Antibody Fv design against an Alteromonadales acylphosphatase

Target sequence: MKQLMVKVSGKVQGVWFRATTQRQARALGVTGYVRNLDDGSVEILAQGGDQPVQQLIDWAHQGSANAQVAEVLVSDYDGSDLYLDFEIDER

Starting heavy (HC) and light (LC) variable domains: VH: EVQLVESGGGLVQPGGSLRLSCAASGFTSSNAVTHWVRQAPGKGLEWVASINPAEGLIYYADSVKGRFTISADTSKNTAYLQMNSLRAEDTAVYYCARGDSREEYFNDNFFGYWGQGTLVTVSS VL: DIQMTQSPSSLSASVGDRVTITCRASQSIGNELAWYQQKPGKAPKLLIYSASSLYSGVPSRFSGSRSGTDFTLTISSLQPEDFATYYCQQGSDSLKTITFGQGTKVEIK

Structure prediction before any mutation:
């Protein structure tokens, strides 16, 4: 089981990125969340099998059709929260 | 020169149907998100429906679900609103709208461009 | 669904006055709020996007601000051409709906 934090930067807010991430993650069976950060980037927590999680990260390099992804930074998730679905976090 | 032009409005009896068109010109993308917003006489703005043809995502206001269908023909850069089972409360000016990708932090759901509107009157 | 509560429903002011209009979202929408001006018989025009960003071609007397779920449109010195109805609009790209406030009619004394 892979648990990764992903930070996506560029023109990624206001372009249906979060809604599209949720659809992709659910289709892959990946759980976690996606949310907008104050610096204009998008944060993804991806939990699941090795290949589904990698497929979601690979998709995030392109993002939604109107996104202009500049960078995708991946790190290990060191927390203990486990998600049963893939959520959009409005915080 | 960027332009949105609605057409297809008119007078129709309750229970009838109309199809509205929103023709876009001057936009760099044929896959842009298109929205329909209506305004009943003397009333405020009401969002009706949105289509993101690039993502295959469509949303409707509860007041029109099951009666209205939004669609897009990306080869013509045109969106449509098929309105069935029309009611008196659907009487309104119908606008189409799109975002403005020229602005760096612009959200696709903010309406930088609006058409002129087309009037739909549902009356016996 | 998100409710956008706009106040006041109408106001009258003199040329040169500072005018403020408020809009409250029923849940967090971040900065995903826009303000529009509409004159009779015309399509709305965008004034402010992303809560505080001034749209191209809009006079600098218009500004927007956010405090939590409360949003404010300010006209720093009201002009005769600012007679119009103003609407706020949540435009979250993660919600399934777009919602307008009910509008504020601004009348010049």
């Amino acid at each position: 089981m892979k648990q990764l934090m992903v930070k996506v930067s560029g023109k990624v807010q206001g372009v249906w990125f979060r809604a599209t991430t949720q659809r992709q993650a659910r289709a892959l069976g990946v759980t976690g969340y996606v949310r907008n950060l104050d610096d204009g980037s998008v944060e993804i927590l991806a939990q699941g099998g090795d290949q589904p999680v990698q497929q979601l990260i690979d998709w995030a390099h392109q993002g939604s059709a109107n996104a202009q992804v500049a960078e995708v930074l991946v790190s290990d998730y060191d927390g203990s929260d486990l998600y049963l679905d893939f959520e959009i976090d409005e915080r | 020169e960027v332009q949105l032009v609605e057409s297809g409005g008119g007078l129709v009896q309750p229970g009838g149907s109309l199809r509205l068109s929103c023709a876009a010109s001057g936009f760099t993308s044929s896959n842009a998100v298109t929205h329909w917003v209506r305004q009943a006489p003397g009333k405020g703005l009401e969002w009706v429906a949105s289509i993101n043809p690039a993502e295959g995502l469509i949303y409707y206001a509860d007041s029109v679900k099951g009666r209205f269908t939004i669609s897009a023909d990306t080869s013509k850069n045109t969106a449509y609103l098929q309105m069935n089972s029309l009611r008196a409360e659907d009487t309104a000016v119908y606008y189409c709208a799109r975002g403005d990708s020229r602005e760096e932090y612009f959200n696709d759901n903010f309406f930088g461009y609006w058409g002129q509107g087309t009037l739909v009157t549902v009356s016996s | 669904d998100i409710q956008m509560t706009q106040s006041p429903s109408s106001l009258s002011a003199s040329v040169g006055d500072r005018v403020t209009i408020t809009c409250r979202a029923s849940q967090s929408i971040g900065n995903e709020l826009a303000w529009y001006q509409q004159k009779p018989g015309k399509a709305p025009k965008l004034l402010i996007y992303s809560a505080s960003s001034l749209y191209s071609g809009v006079p600098s007397r218009f500004s927007g601000s956010r405090s939590g779920t409360d949003f404010t449109l300010t006209i720093s010195s009201l002009q005769p051409e600012d007679f119009a109805t103003y609407y706020c609009q949540q435009g979250s790209d993660s919600l399934k709906t777009i919602t307008f406030g009910q509008g504020t009619k601004v009348e010049i004394k």

The site centred on the target's G14–W16 loop and the following helix, which carries R18 and R23, with S64–N66, I88 and E90 at its edges. Binder residues are marked HC or LC and numbered sequentially along each chain; unmarked residues are the target's. All structures, and all gains, losses and ties in binding, were computed rather than measured.

Trial 1. Change: HC S29L + T34I. Predicted hold on the target: neither tighter nor looser. Neither CDR-H1 position made lasting contact, whether polar or hydrophobic. LC S92 gained a hydrogen bond to R18, but the starting design remained the current lead.

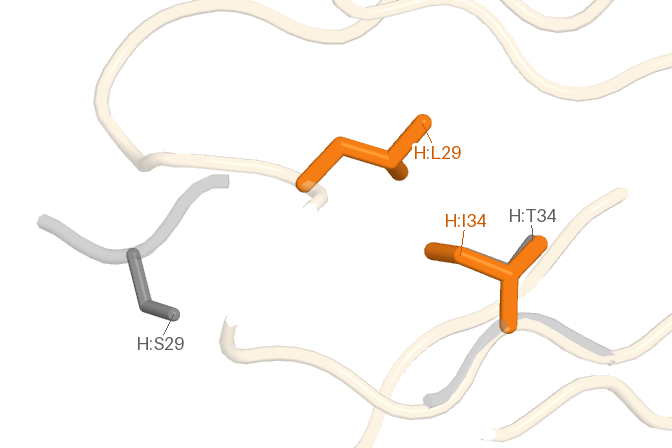
HC S29L + T34I, with no target residue near enough to draw; close-ups show old side chains gray, new ones orange and target residues blue. Here and below, any dashes link polar atoms that lie close in one sampled model; the text counts only contacts that most of the models share.

Trial 2. HC E55Y was a probable impairment to binding. The CDR-H2 glutamate had formed a salt bridge with R23, hydrogen-bonded to the A65 backbone and rested against T20 and S64. The variant could not be placed reliably, perhaps because a bulky, neutral ring cannot replace that charge pairing.

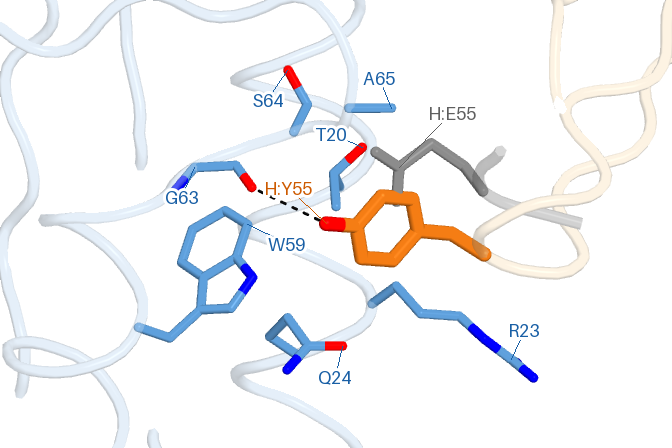
HC E55Y among T20, R23, S64 and A65.

Trial 3. HC Y105N was predicted to leave binding unchanged. Neither residue engaged the target from this CDR-H3 position, so the ring appeared dispensable.

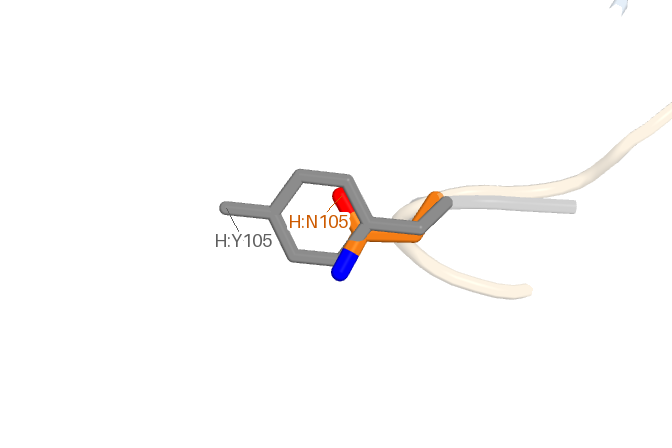
HC Y105N, with no target residue in range.

Trial 4. The HC N52F + E55Y variant's affinity probably sank below the current lead's. HC N52 had lain against W16, and HC E55 had paired with R23. No dependable pose emerged. Since HC E55Y alone had also lost ground, this said little about phenylalanine.

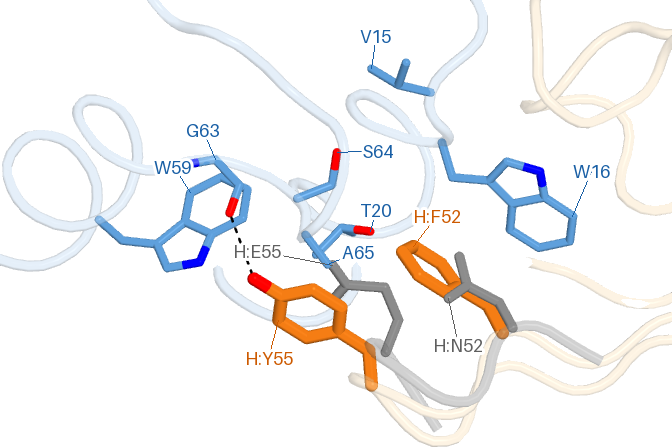
HC N52F + E55Y near V15, W16, T20 and S64.

Trial 5. HC T34I + S101K with LC S92G + S94G likely won on binding, and became the current lead. In CDR-H3, HC S101 had only grazed K11, whereas the longer lysine hydrogen-bonded to N66. HC F106 also gained contacts with V15 and the K11 backbone. In CDR-L3, LC S94G gave up packing on R18 and I88 and a hydrogen bond to E90. LC position 92 still just brushed R18, and HC position 34 stayed clear. No single change could be credited.

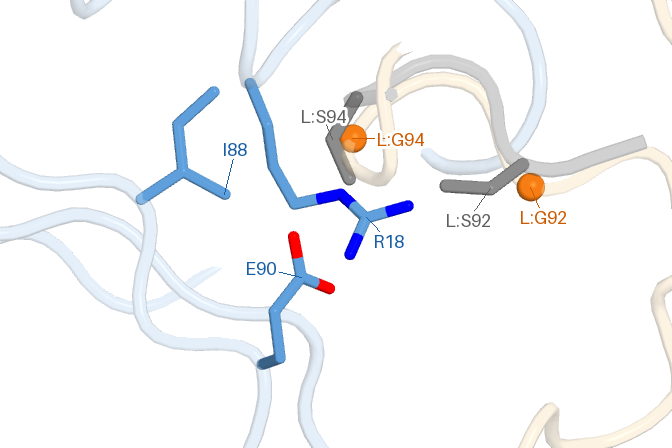
LC S92G + S94G beside R18, I88 and E90.

Trial 6. Change: LC L95D. Predicted hold on the target: tighter, making this the current lead. The CDR-L3 leucine had leaned on E90. Aspartate instead nestled against W16, R18 and A19, formed a salt bridge with R18 and hydrogen-bonded to the backbone of F17, R18 and A19. A helix's first turn exposes unpaired NH groups that suit a carboxylate, which plausibly explained the gain. LC D93 meanwhile lost contacts with G14 and V15 and came near the like-charged E90.

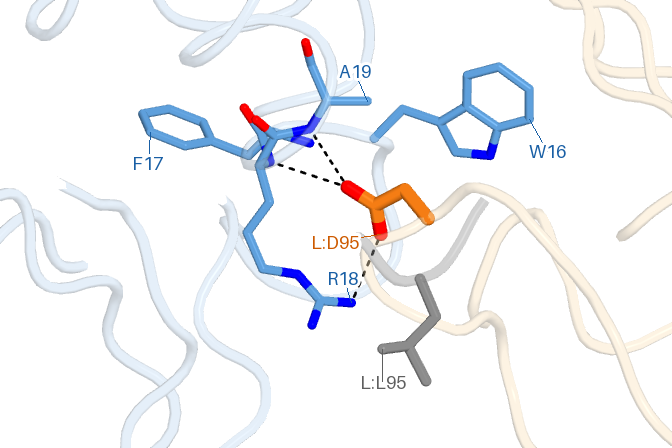
LC L95D at W16, F17, R18 and A19.

Trial 7. HC N52S + Y105N was a probable improvement in binding and was carried forward. Serine kept asparagine's contact with W16, while HC N105 only skimmed K11. The earlier tie for HC Y105N hinted that the smaller residue beside W16 mattered, but the background had since changed.

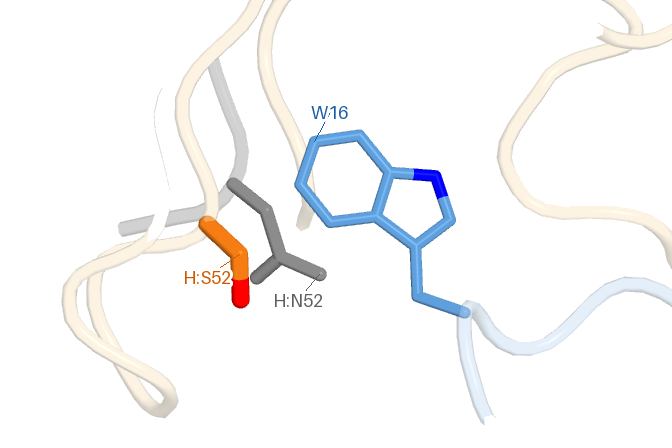
HC N52S beside W16.

Trial 8. LC G94E + D95N was predicted to weaken binding sharply. The glutamate formed a salt bridge with R18, but asparagine kept none of the aspartate's contacts at the start of the helix. Moving the charge along the loop apparently could not replace that fit, though losing the flexible glycine may also have hurt.

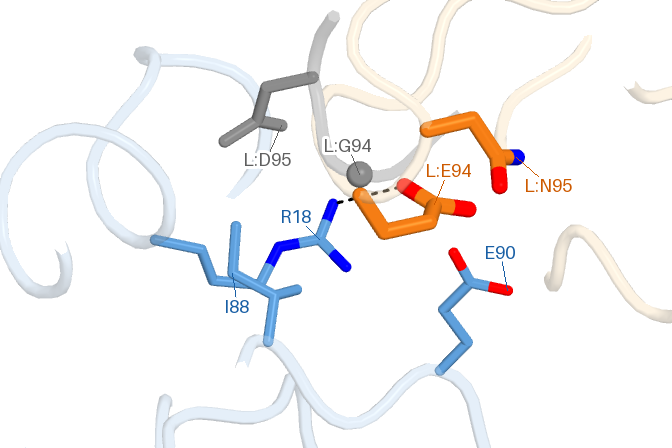
LC G94E + D95N near R18, I88 and E90.

Trial 9. The HC N109L + LC D93Q variant's affinity probably fell far below the current lead's. In CDR-H3, leucine traded a hydrogen bond to W16 for packing on G14, and HC F106 lost hold of K11. Glutamine removed the like-charge pairing with E90 and hydrogen-bonded to R18. That looked favorable, casting suspicion on the leucine, but neither change was tested alone.

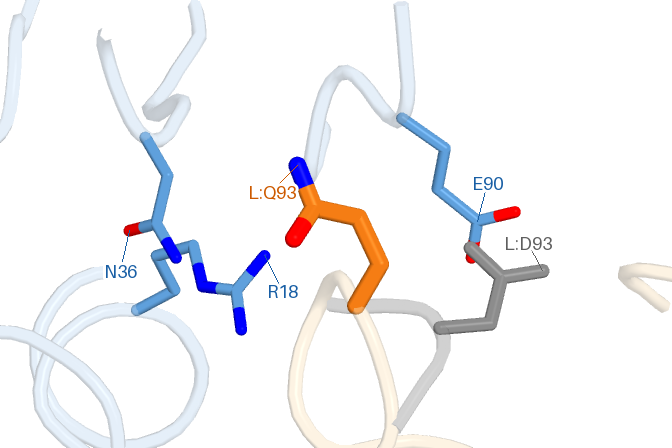
LC D93Q among R18, N36 and E90.

Trial 10. Against the current lead, HC S52V + E55D likely lost on binding. Valine still touched W16, and aspartate kept the hydrogen bonds involving the backbone, but the R23 salt bridge disappeared. HC L57 and Y59 also left A19. The shorter acid may have lacked reach, although valine could share the blame.

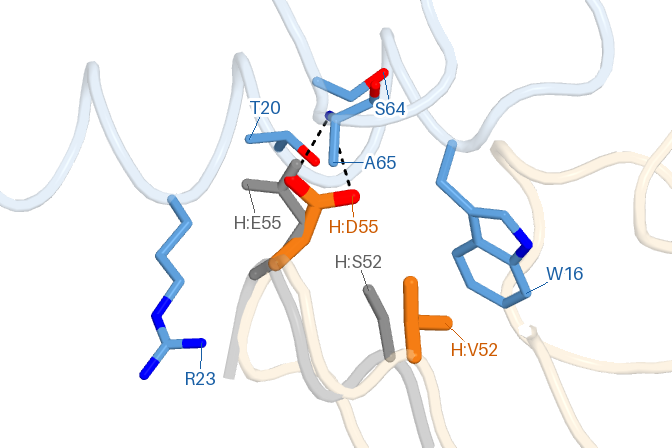
HC S52V + E55D near W16, R23, S64 and A65.

Trial 11. Change: HC G56D + LC G94P. Predicted hold on the target: much looser. Aspartate turned a glancing CDR-H2 contact with R23 into a salt bridge. Proline met A19 but lost the glycine's backbone hydrogen bond to E90, while HC Y59 left A19 and LC K96 released Q22. Either loop may have needed glycine's backbone freedom.

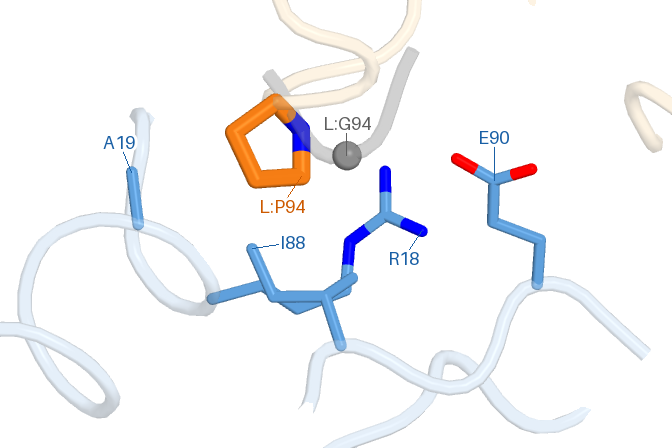
LC G94P near R18, A19, I88 and E90.

Trial 12. HC G99A + E104P was a probable improvement in binding and became the current lead. Neither position engaged the target before or after, though HC N31 gained a backbone hydrogen bond to N66. Both changes restrict backbone motion and may have steadied CDR-H3, but direct contacts offered no explanation.

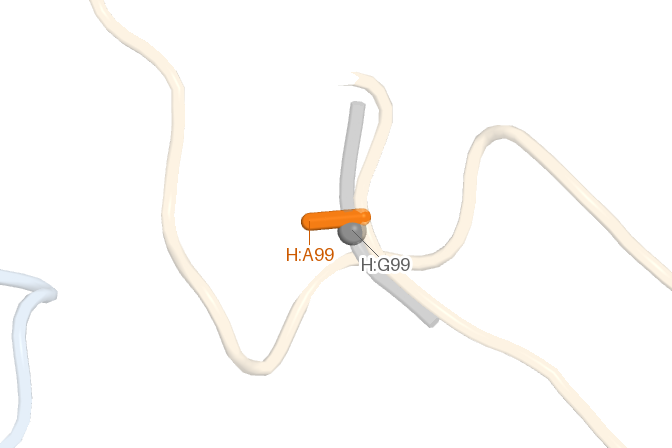
HC G99A, with no target residue close enough to show.

Trial 13. HC L57N + N107T with LC I29V + K96Y was predicted to weaken binding greatly. HC L57 had covered W16, A19 and R23, HC N107 had touched G14, and LC K96 had hydrogen-bonded to Q22; LC I29 had made no lasting contact. The variant gave no trustworthy pose. Losing leucine's hydrophobic cover was one possible cause among several.

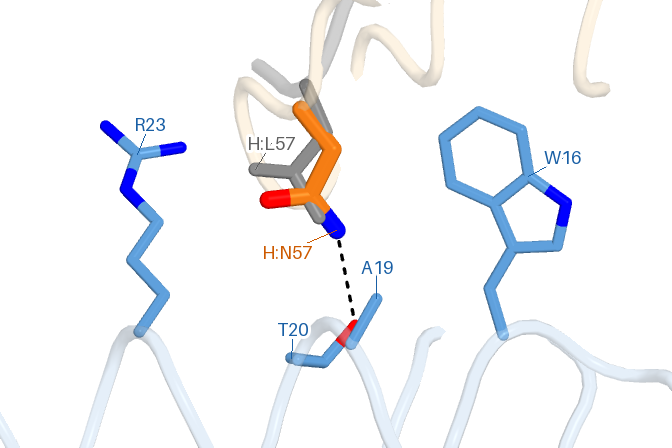
HC L57N near W16, A19, T20 and R23.

Trial 14. The LC G91K variant's affinity probably dropped far below the current lead's. Neither residue held the target, and LC E32 even gained a hydrogen bond to N36, so contacts did not explain the loss. A long, positive side chain may have been a poor fit at the base of CDR-L3.

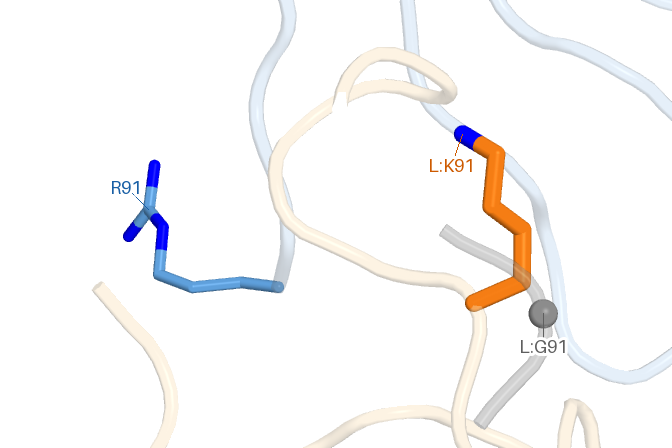
LC G91K with the target's R91.

Trial 15. HC A99G + K101T + D108P with LC D95P likely lost heavily on binding. The pose shifted. HC K101 and D108 had both hydrogen-bonded to N66, and the latter also to the G14 backbone. Threonine made no lasting contact, HC P108 packed on W16, and HC position 99 remained clear. LC P95 left the helix for I88. So many lost polar contacts could account for the drop, but no change was isolated.

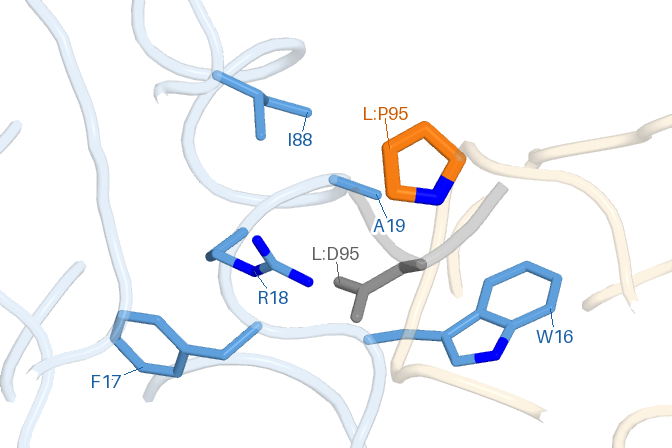
LC D95P with W16, F17, R18, A19 and I88.

The best design came from trial 12 and was predicted to bind far better than the start. It carried HC T34I + N52S + G99A + S101K + E104P + Y105N and LC S92G + S94G + L95D.

Final sequence: VH: EVQLVESGGGLVQPGGSLRLSCAASGFTSSNAVIHWVRQAPGKGLEWVASISPAEGLIYYADSVKGRFTISADTSKNTAYLQMNSLRAEDTAVYYCARADKREPNFNDNFFGYWGQGTLVTVSS VL: DIQMTQSPSSLSASVGDRVTITCRASQSIGNELAWYQQKPGKAPKLLIYSASSLYSGVPSRFSGSRSGTDFTLTISSLQPEDFATYYCQQGGDGDKTITFGQGTKVEIK

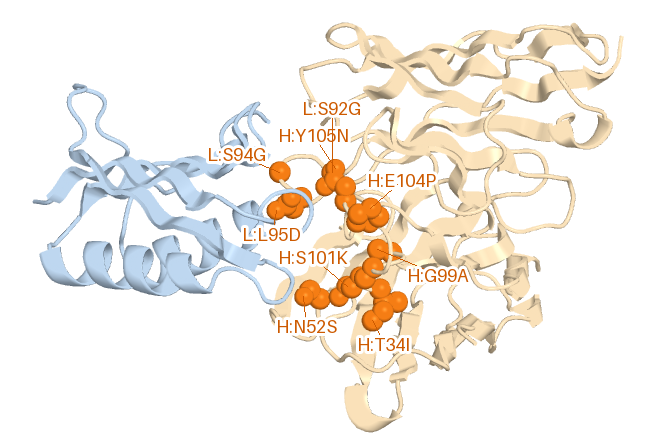
The final complex, with the target pale blue, the binder pale orange and changed side chains as orange spheres.

The predictions favored an acid on each side of W16: aspartate at LC 95, meeting R18 and the helix's exposed backbone, and glutamate at HC 55, long enough to pair with R23. Around W16, the best design used hydrophobic HC V33, L57 and Y59, small serines at HC 50 and 52, and a hydrogen bond from HC N109. Polar HC K101 and D108 held N66, HC F106 covered K11 and V15, and LC E32 added a salt bridge to R18, though these roles were not tested singly.

The clearest changes to avoid were tyrosine at HC 55 and lysine at LC 91. Combinations that removed LC D95, HC L57 or HC N109, or replaced the glycines at HC 56 and LC 94, also fared badly in the predictions, even when they added a salt bridge.